Mutating a minibinder against a Nostoc pentapeptide repeat protein

The target is a pentapeptide repeat-containing protein from an unclassified Nostoc, possibly a single domain of it, and the starting design is a 93-residue minibinder.

Target sequence: MGQCKLIRANLSGANLTKACLDVVEFMDTDMSGAELRSASITQTWLGNTNMNGAKHVSNVDWTGTRVRGLVLEDGSVLNDDHDW

Starting design: DNFSIRYPYARLEKFKDKDGNTIINIILDDDSEEQSIQMTFKEGESEASVKKFIRNMLKLLEDNQETIVSKFKDAAKVLKDFKKVIKELKKLL

Predicted complex (target, then binder):
């Protein structure tokens, strides 16, 4: 299976509707305000990544994904592994 | 086959790491900011699986290329070079 790392990427306000981001690690990435409706972010990691203001996060498939230092859409921060 | 294609503000690299994995790396850099997208494919991964992953990443990049470059000081120059890298990446399909 292929895997990908986005490092210091800027996806602030990006349109990620229905995006397949499975096995895509996010490291130091800005996803603030991004549109995530029906996106898939499975089997991967998000570290030090900002999703403040992201939209439709509840529509995302997070199966098997772990996080550390993730800023959630409501601005709260997950510092440890989170069970989605 | 290994290669490196360099433009002033973007580059595309493909190489094998010490474990035999294929690395495809996109780097955007205007001296004030650097972003990278690194794809890794394990040795033995099927050509079809590799191409499917690359197509998915290409769609993400093309749909969001202006957003991706927007924080660079020289966003217009980075975007011009990013489009060239995207065109080169498509040749792997």
């Amino acid at each position: 299976m292929g895997q990908c790392k986005l490092i210091r990427a800027n996806l602030s306000g990006a349109n990620l509707t229905k995006a397949c981001l499975d096995v895509v690690e996010f490291m130091d990435t800005d996803m603030s305000g991004a549109e995530l409706r029906s996106a898939s972010i499975t089997q991967t990691w998000l570290g030090n990544t900002n999703m403040n203001g992201a939209k439709h996060v509840s529509n995302v498939d997070w199966t098997g994904t772990r996080v550390r230092g993730l800023v959630l859409e409501d601005g709260s921060v997950l510092n440890d592994d989170h069970d989605w | 086959d290994n290669f490196s294609i360099r433009y002033p503000y973007a580059r595309l690299e493909k190489f094998k790491d010490k474990d035999g994995n294929t690395i495809i790396n996109i780097i955007l850099d205007d001296d004030s900011e650097e972003q990278s997208i690194q794809m890794t494919f394990k040795e033995g991964e099927s050509e079809a699986s590799v191409k499917k992953f690359i197509r998915n990443m290409l769609k993400l990049l093309e749909d969001n290329q202006e957003t991706i470059v927007s924080k660079f000081k020289d966003a217009a120059k980075v975007l011009k070079d990013f489009k060239k890298v995207i065109k080169e990446l498509k040749k792997l399909l």

The binder's fourth strand pairs with the target's first residues, with Ser36, Gln38 and Thr40 making backbone hydrogen bonds to target Ile7, Lys5 and Gln3. Its first helix lies alongside, where Phe53 and Met57 cover target Cys4, and Thr67 and Ile68 meet target Leu11. Two loop residues add salt bridges, Glu34 to target Arg8 and Lys71 to target Asp30.

All structures and binding changes here come from computer prediction, and none is measured. Each mutant is built on the running best and compared with it. Residues belong to the binder unless marked as the target's.

1. With E45D and F53M, predicted binding is improved. In its loop, the shorter Asp45 keeps the glutamate's hydrogen bonds to the backbone of target Met1 and Gly2. On the first helix, Met53 still covers target Gly2 and Gln3 but leaves Cys4, while Leu60 gains target Leu16. Flexible methionine may let the helix settle better, though either mutation could be responsible. This mutant becomes the running best.

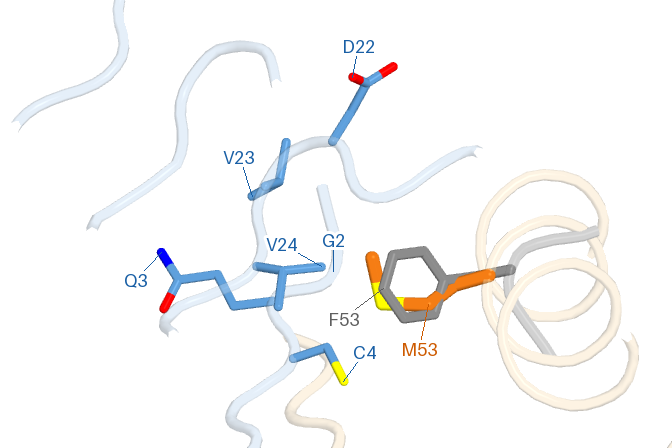
F53M beside target Gly2, Gln3 and Cys4, with the old side chain gray, the new one orange and target residues blue. Throughout, dashed lines are the polar contacts of just the one model drawn; the text counts only contacts that most of the models share.

2. S36L, I68Q and K71Q leave predicted binding greatly reduced. Leu36 adds a side-chain contact with target Ile7, but Gln68 gives up target Leu11 for a backbone bond to target Asn10, and Gln71 loses the salt bridge. Gln35 also lets go of target Asn10. The losses around this target loop seem to outweigh the gain on the strand.

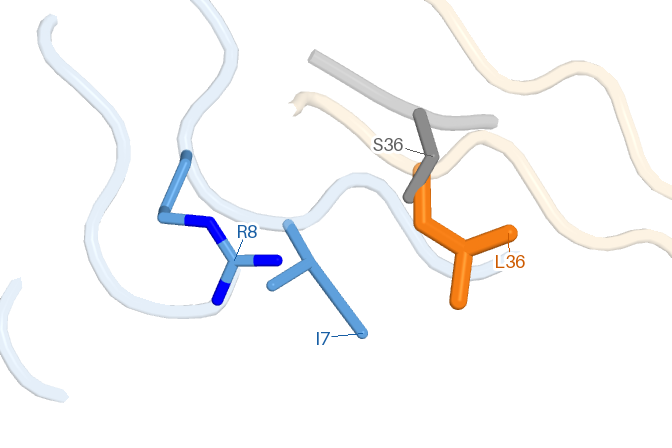
S36L with target Ile7 and Arg8.

3. Predicted binding is reduced by F41M, D45K and I68K. The binder adopts a different pose, with Lys45 at target Asp74, Lys68 paired with target Asp80, and strand residue Met41 only grazing target Ser76. The new lysines find acidic partners, but the original contacts at all three positions are gone.

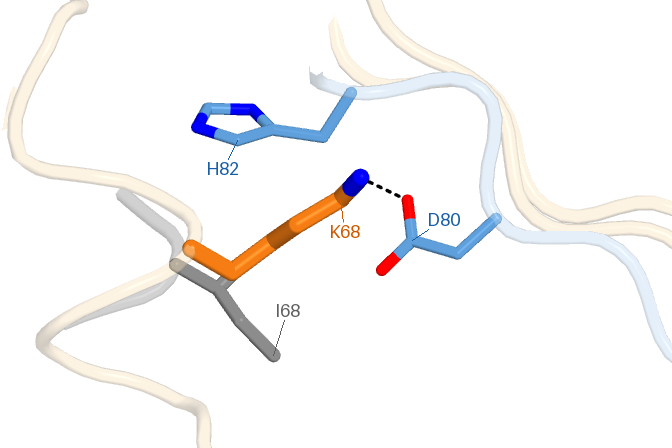
I68K with target Asp80 and His82, the old binder laid onto the new pose.

4. For M53R, T67S and S70G, predicted binding is sharply reduced. The model cannot place the binder reliably, so the contacts offer no explanation. All three sit on the first helix, which glycine may weaken while also removing Ser70's hydrogen bond to target Asn10.

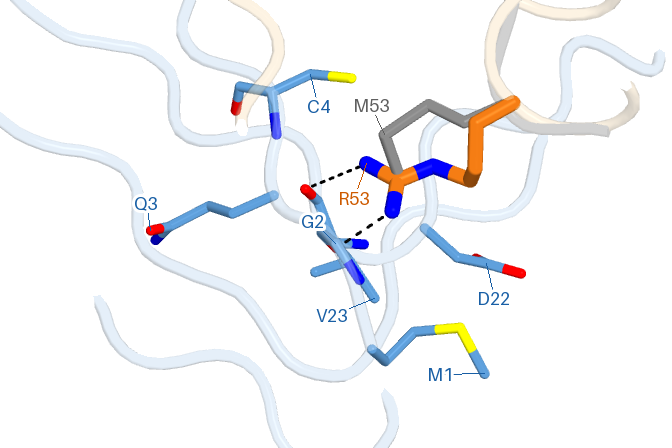
M53R near target Gly2, Gln3, Cys4 and Asp22.

5. D31K, D45E and T67V leave predicted binding essentially unchanged. Loop position 31 has no lasting target contact, and Glu45 makes the same bonds as aspartate. Val67 retains threonine's backbone bond to target Asn10 and its contacts with target Leu11 and Ala14, adding Ser12, so the hydroxyl appears dispensable. The running best stays.

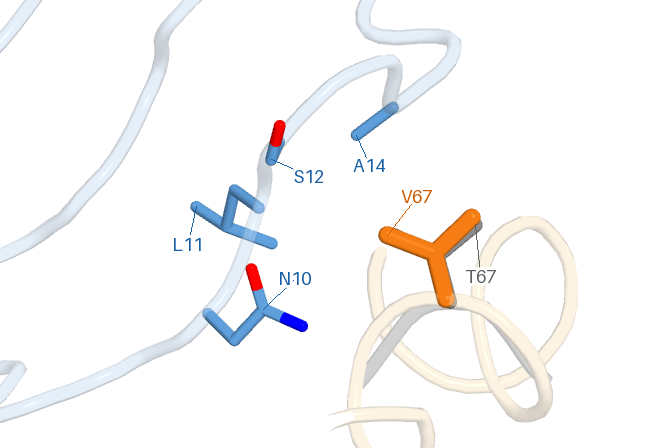
T67V among target Asn10, Leu11, Ser12 and Ala14.

6. Combining I68Q with K71R gives greatly reduced predicted binding. Arg71 preserves both the salt bridge to target Asp30 and the contact with target Asn10, whereas Gln68 leaves target Leu11 and merely brushes Asn10. Several contacts elsewhere fade too. Replacing the hydrophobic isoleucine is the likelier cause.

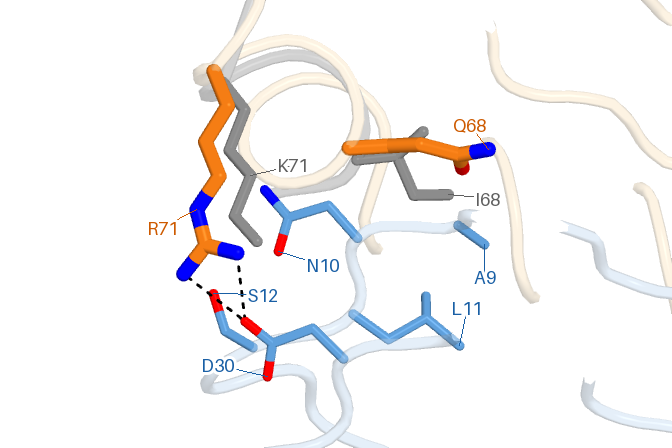
K71R and I68Q with target Asn10, Leu11 and Asp30.

7. Predicted binding is about unchanged with I37V, N56D and K71Q, and they are not kept. The smaller Val37 still reaches target Leu6 from the strand, now joined by Met57, and helix position 56 stays marginal at target Cys20. Gln71 keeps target Asn10 but loses the salt bridge, suggesting that this charge pair is not essential.

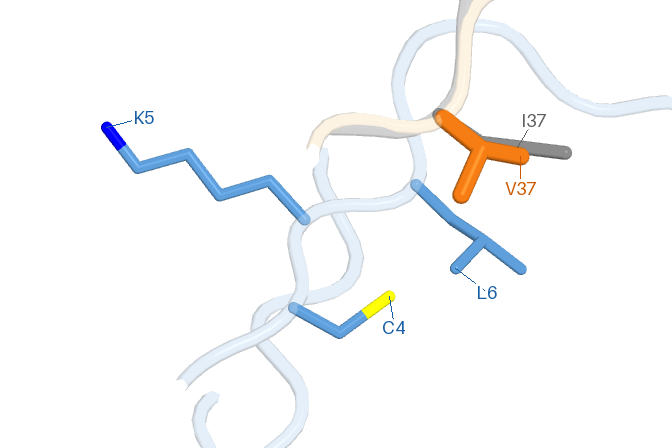
I37V beside target Cys4, Lys5 and Leu6.

8. M53N, I68Y and K71L produce greatly reduced predicted binding. No dependable complex emerges, so any reason is tentative. Asparagine makes position 53 short and polar, tyrosine may crowd the space beside target Leu11, and leucine cannot pair with target Asp30.

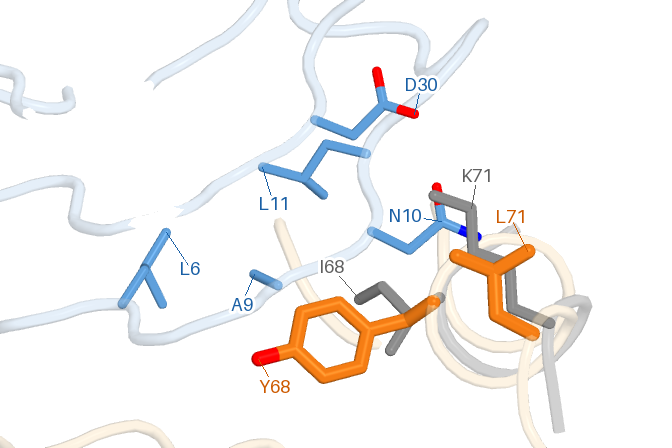
I68Y and K71L near target Asn10, Leu11 and Asp30.

9. With Q35L, Q38F and F41Y, all on the pairing strand, predicted binding is strongly reduced. Leu35 still touches target Arg8 and Ala9 but lacks the amide that bonded to the backbone of target Asn10. Tyr41 nearly loses target Gly2. Phe38 adds contact with target Lys5, and other contacts appear nearby, but these evidently do not compensate.

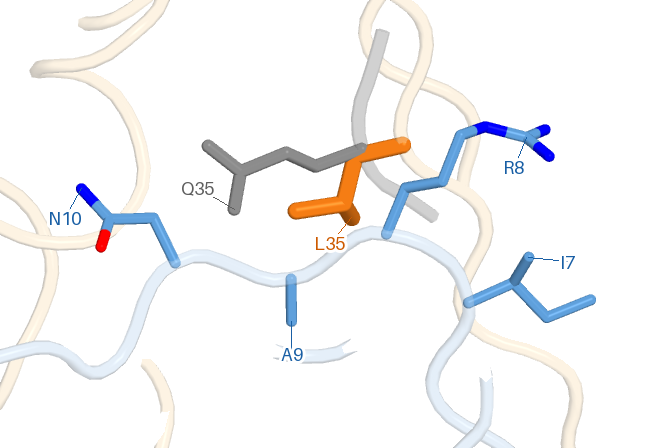
Q35L along target Ile7, Arg8, Ala9 and Asn10.

10. Q35I, M39F and F41M result in reduced predicted binding. Ile35 retains only target Ala9, and Met41 no longer rests on target Gly2. Between them on the strand, Phe39 takes over methionine's contact with target Cys4. The lost glutamine hydrogen bond and the missing flat ring at 41 are both plausible costs.

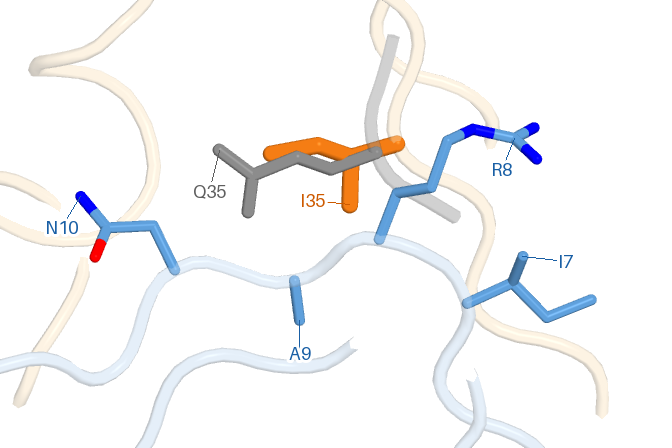
Q35I along target Ile7, Arg8, Ala9 and Asn10.

11. Predicted binding is improved by S36I, E43K and T67N. Ile36 keeps serine's backbone pairing and adds hydrophobic contact with target Ile7, using a branched side chain well suited to strands. Asn67 trades contact with target Leu11 and Ala14 for a hydrogen bond to the backbone of target Ser12. Loop position 43 makes no regular contact either way. The credit cannot be divided, and all three enter the running best.

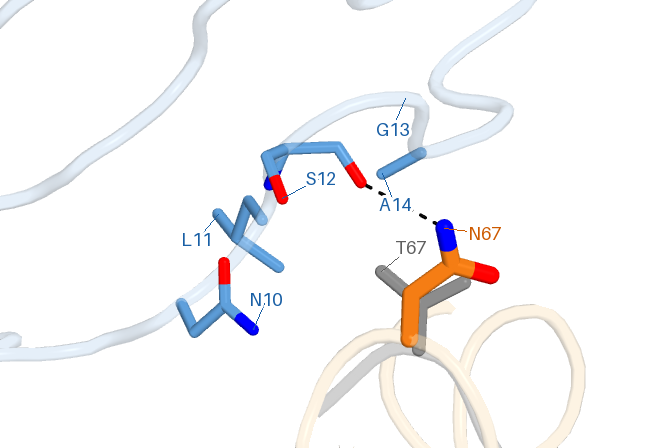
T67N beside the target loop from Asn10 to Ala14.

12. After E34S and Q35N, predicted binding is greatly reduced. Ser34 loses both the salt bridge and the backbone bond to target Arg8. Asn35 keeps an amide but, one carbon shorter, touches only target Ala9 and misses Asn10. This end of the strand appears to have come loose.

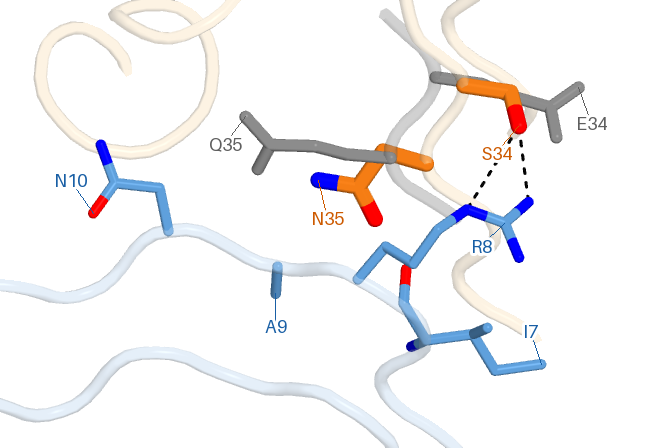
Q35N and E34S with target Arg8, Ala9 and Asn10.

13. E34D, Q38D and I68H also leave predicted binding greatly reduced. Each new residue keeps its predecessor's contacts, with target Arg8, Lys5 and Leu11 respectively, so these explain little. Elsewhere, Gln35 loses its hydrogen bond and Met53 leaves target Gly2. Aspartate's poor fit to strands and histidine's polarity may contribute.

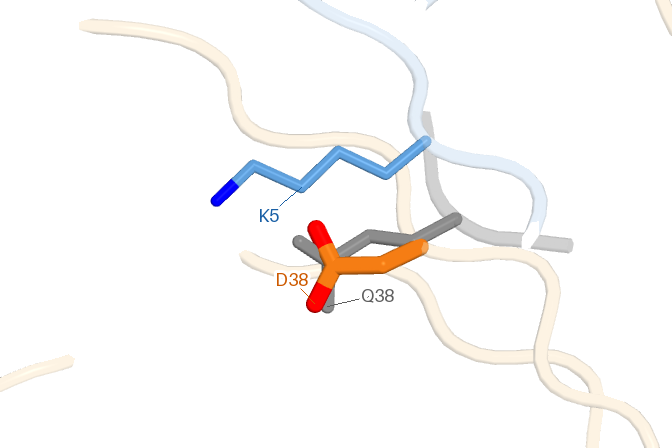
Q38D opposite target Lys5.

14. For E34Y, Q38D and S70T, predicted binding is reduced. Tyr34 lies against target Arg8 and keeps the backbone bond, while Glu33 takes over the salt bridge. Thr70 preserves the hydrogen bond to target Asn10. Asp38 again forms no salt bridge with target Lys5 and is a suspect, although the contacts show no clear cause.

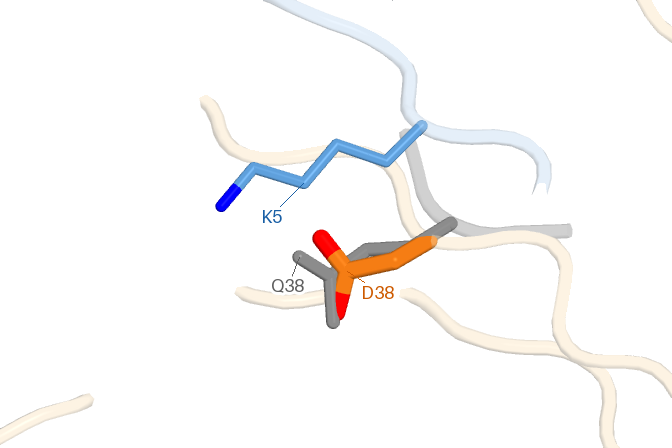
Q38D across from target Lys5.

15. The mutant with E34T, M53R and N67V has reduced predicted binding. Thr34 keeps only the backbone bond to target Arg8, and Arg53 touches target Gly2 but no longer Gln3. Val67 regains target Leu11 and Ala14 at the expense of the bond to target Ser12. Phe41 also slips off target Gly2, so the cost may be spread across the interface.

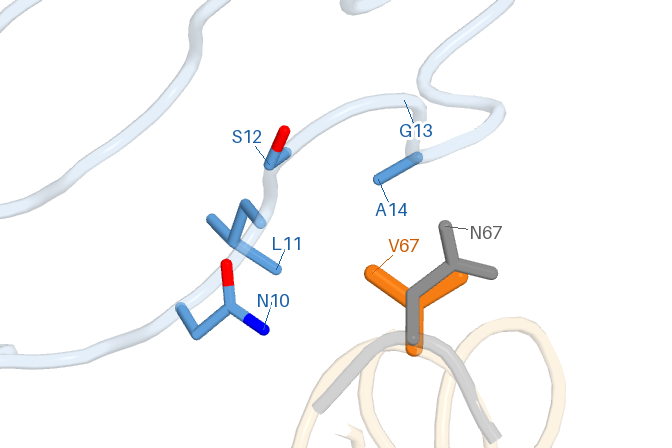
N67V beside target Asn10, Leu11, Ser12 and Ala14.

16. Predicted binding is greatly reduced by Q38V and T40V. Both backbone pairings, to target Lys5 and Gln3, survive, and the contacts do not account for the drop. Valine usually suits strands, so perhaps polar side chains are preferred opposite these polar target residues.

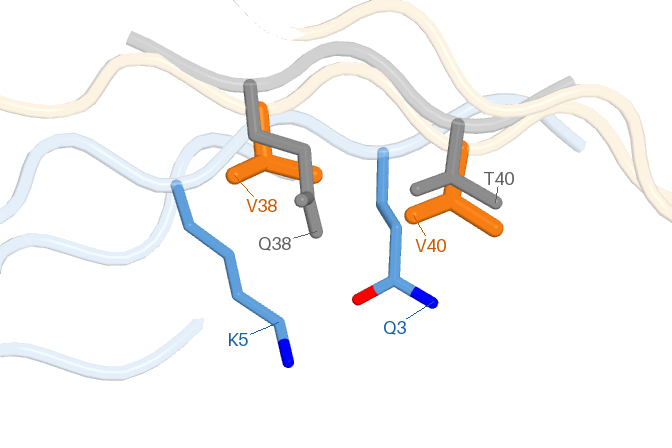
Q38V and T40V opposite target Lys5 and Gln3.

17. M57L, L60E and I68L, all on the first helix, leave predicted binding roughly unchanged. Leu57 firms up faint contacts with target Cys4 and Leu6, and Glu60 moves from target Leu16 to Ala19 and Leu21. Leu68 exchanges contact with target Leu11 for a backbone bond to target Asn10, and Phe41 leaves target Gly2. Gains and losses may cancel, and the running best stands.

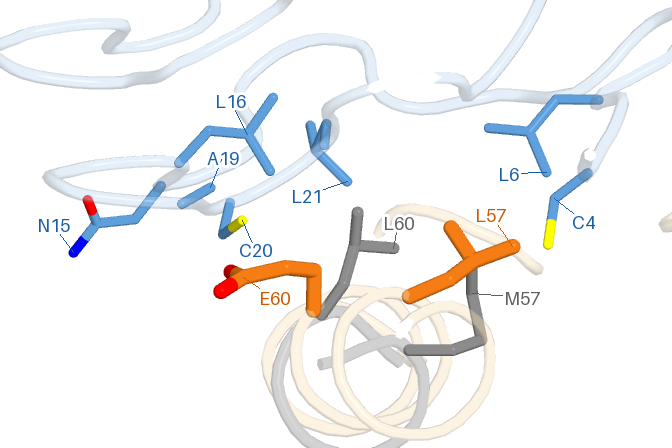
L60E and M57L with target Cys4, Leu6, Leu16, Ala19 and Leu21.

18. With Q38H, N67S and I68N, predicted binding is much reduced. His38 adds contact with target Lys5, and Ser67 keeps both of asparagine's bonds. Asn68 leaves target Leu11 to bond with the backbone of target Asn10, while Gln35 loses its own bond there. Since the mutant with Leu68 held up without that Leu11 contact, aliphatic character at 68 may matter more than the particular contact.

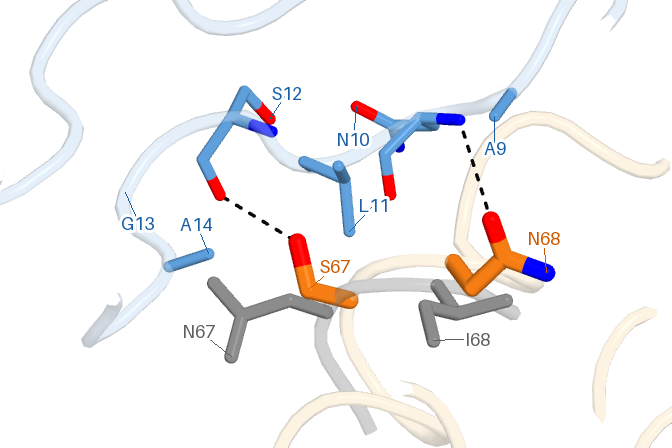
N67S and I68N beside the target loop from Ala9 to Ala14.

19. P8E, E34P and F82L give improved predicted binding. Pro34 keeps the backbone bond to target Arg8 and presses its ring against that residue, while Glu33 supplies the salt bridge and further contact. Met53 shifts from target Gly2 to Cys4. Tyr34 produced a similar arrangement in a mutant that lost ground, so proline may help by stiffening the loop. Glu8, in a loop, and Leu82, on the second helix, have no persistent target contact but could act through the fold. All three are carried forward.

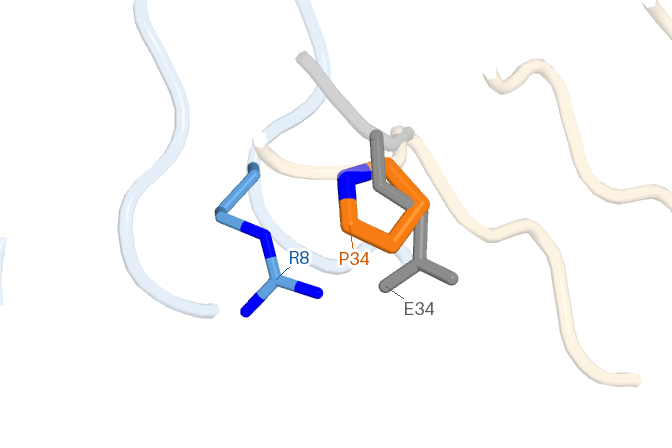
E34P against target Arg8.

Mutant 19 is the overall best, carrying P8E, E34P, S36I, E43K, E45D, F53M, T67N and F82L. Its predicted binding is greatly improved over the start, and its interface is modelled with confidence.

Final design: DNFSIRYEYARLEKFKDKDGNTIINIILDDDSEPQIIQMTFKKGDSEASVKKMIRNMLKLLEDNQENIVSKFKDAAKVLKDLKKVIKELKKLL

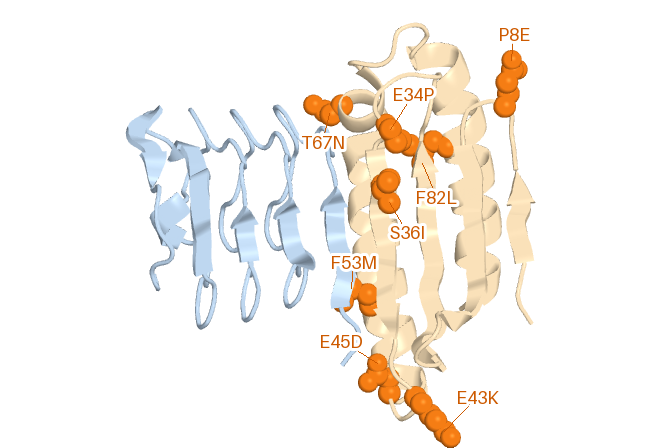
The whole final complex, with the target pale blue, the binder pale orange and side chains that differ from the start as orange spheres.

The predictions favor a binder that pairs a strand with target Gln3, Lys5 and Ile7 and lays a helix against the target loop around Asn10 and Leu11. Because the mutations came in groups, each individual preference is an inference. On the strand, the favored pattern is Gln35 reaching the backbone of target Asn10, hydrophobic residues at 36, 37 and 39 against target Ile7, Leu6 and Cys4, neutral polar Gln38 and Thr40, and Phe41 over target Gly2. In the flanking loops, Glu33 and Pro34 hold target Arg8, and an acidic residue at 45 binds the target's amino end. On the helix, the predictions favor Met53 by target Gln3 and Cys4, Asn67 bonding to target Ser12, Ser70 at target Asn10, and isoleucine or leucine at 68, while the nearby Lys71 salt bridge appears optional.

The changes to avoid, on these predictions, are replacing Gln35, Gln38 or Phe41, putting arginine or asparagine at 53, and making 68 polar, charged or aromatic. Every mutant containing one of these has reduced predicted binding, even when it gains contacts.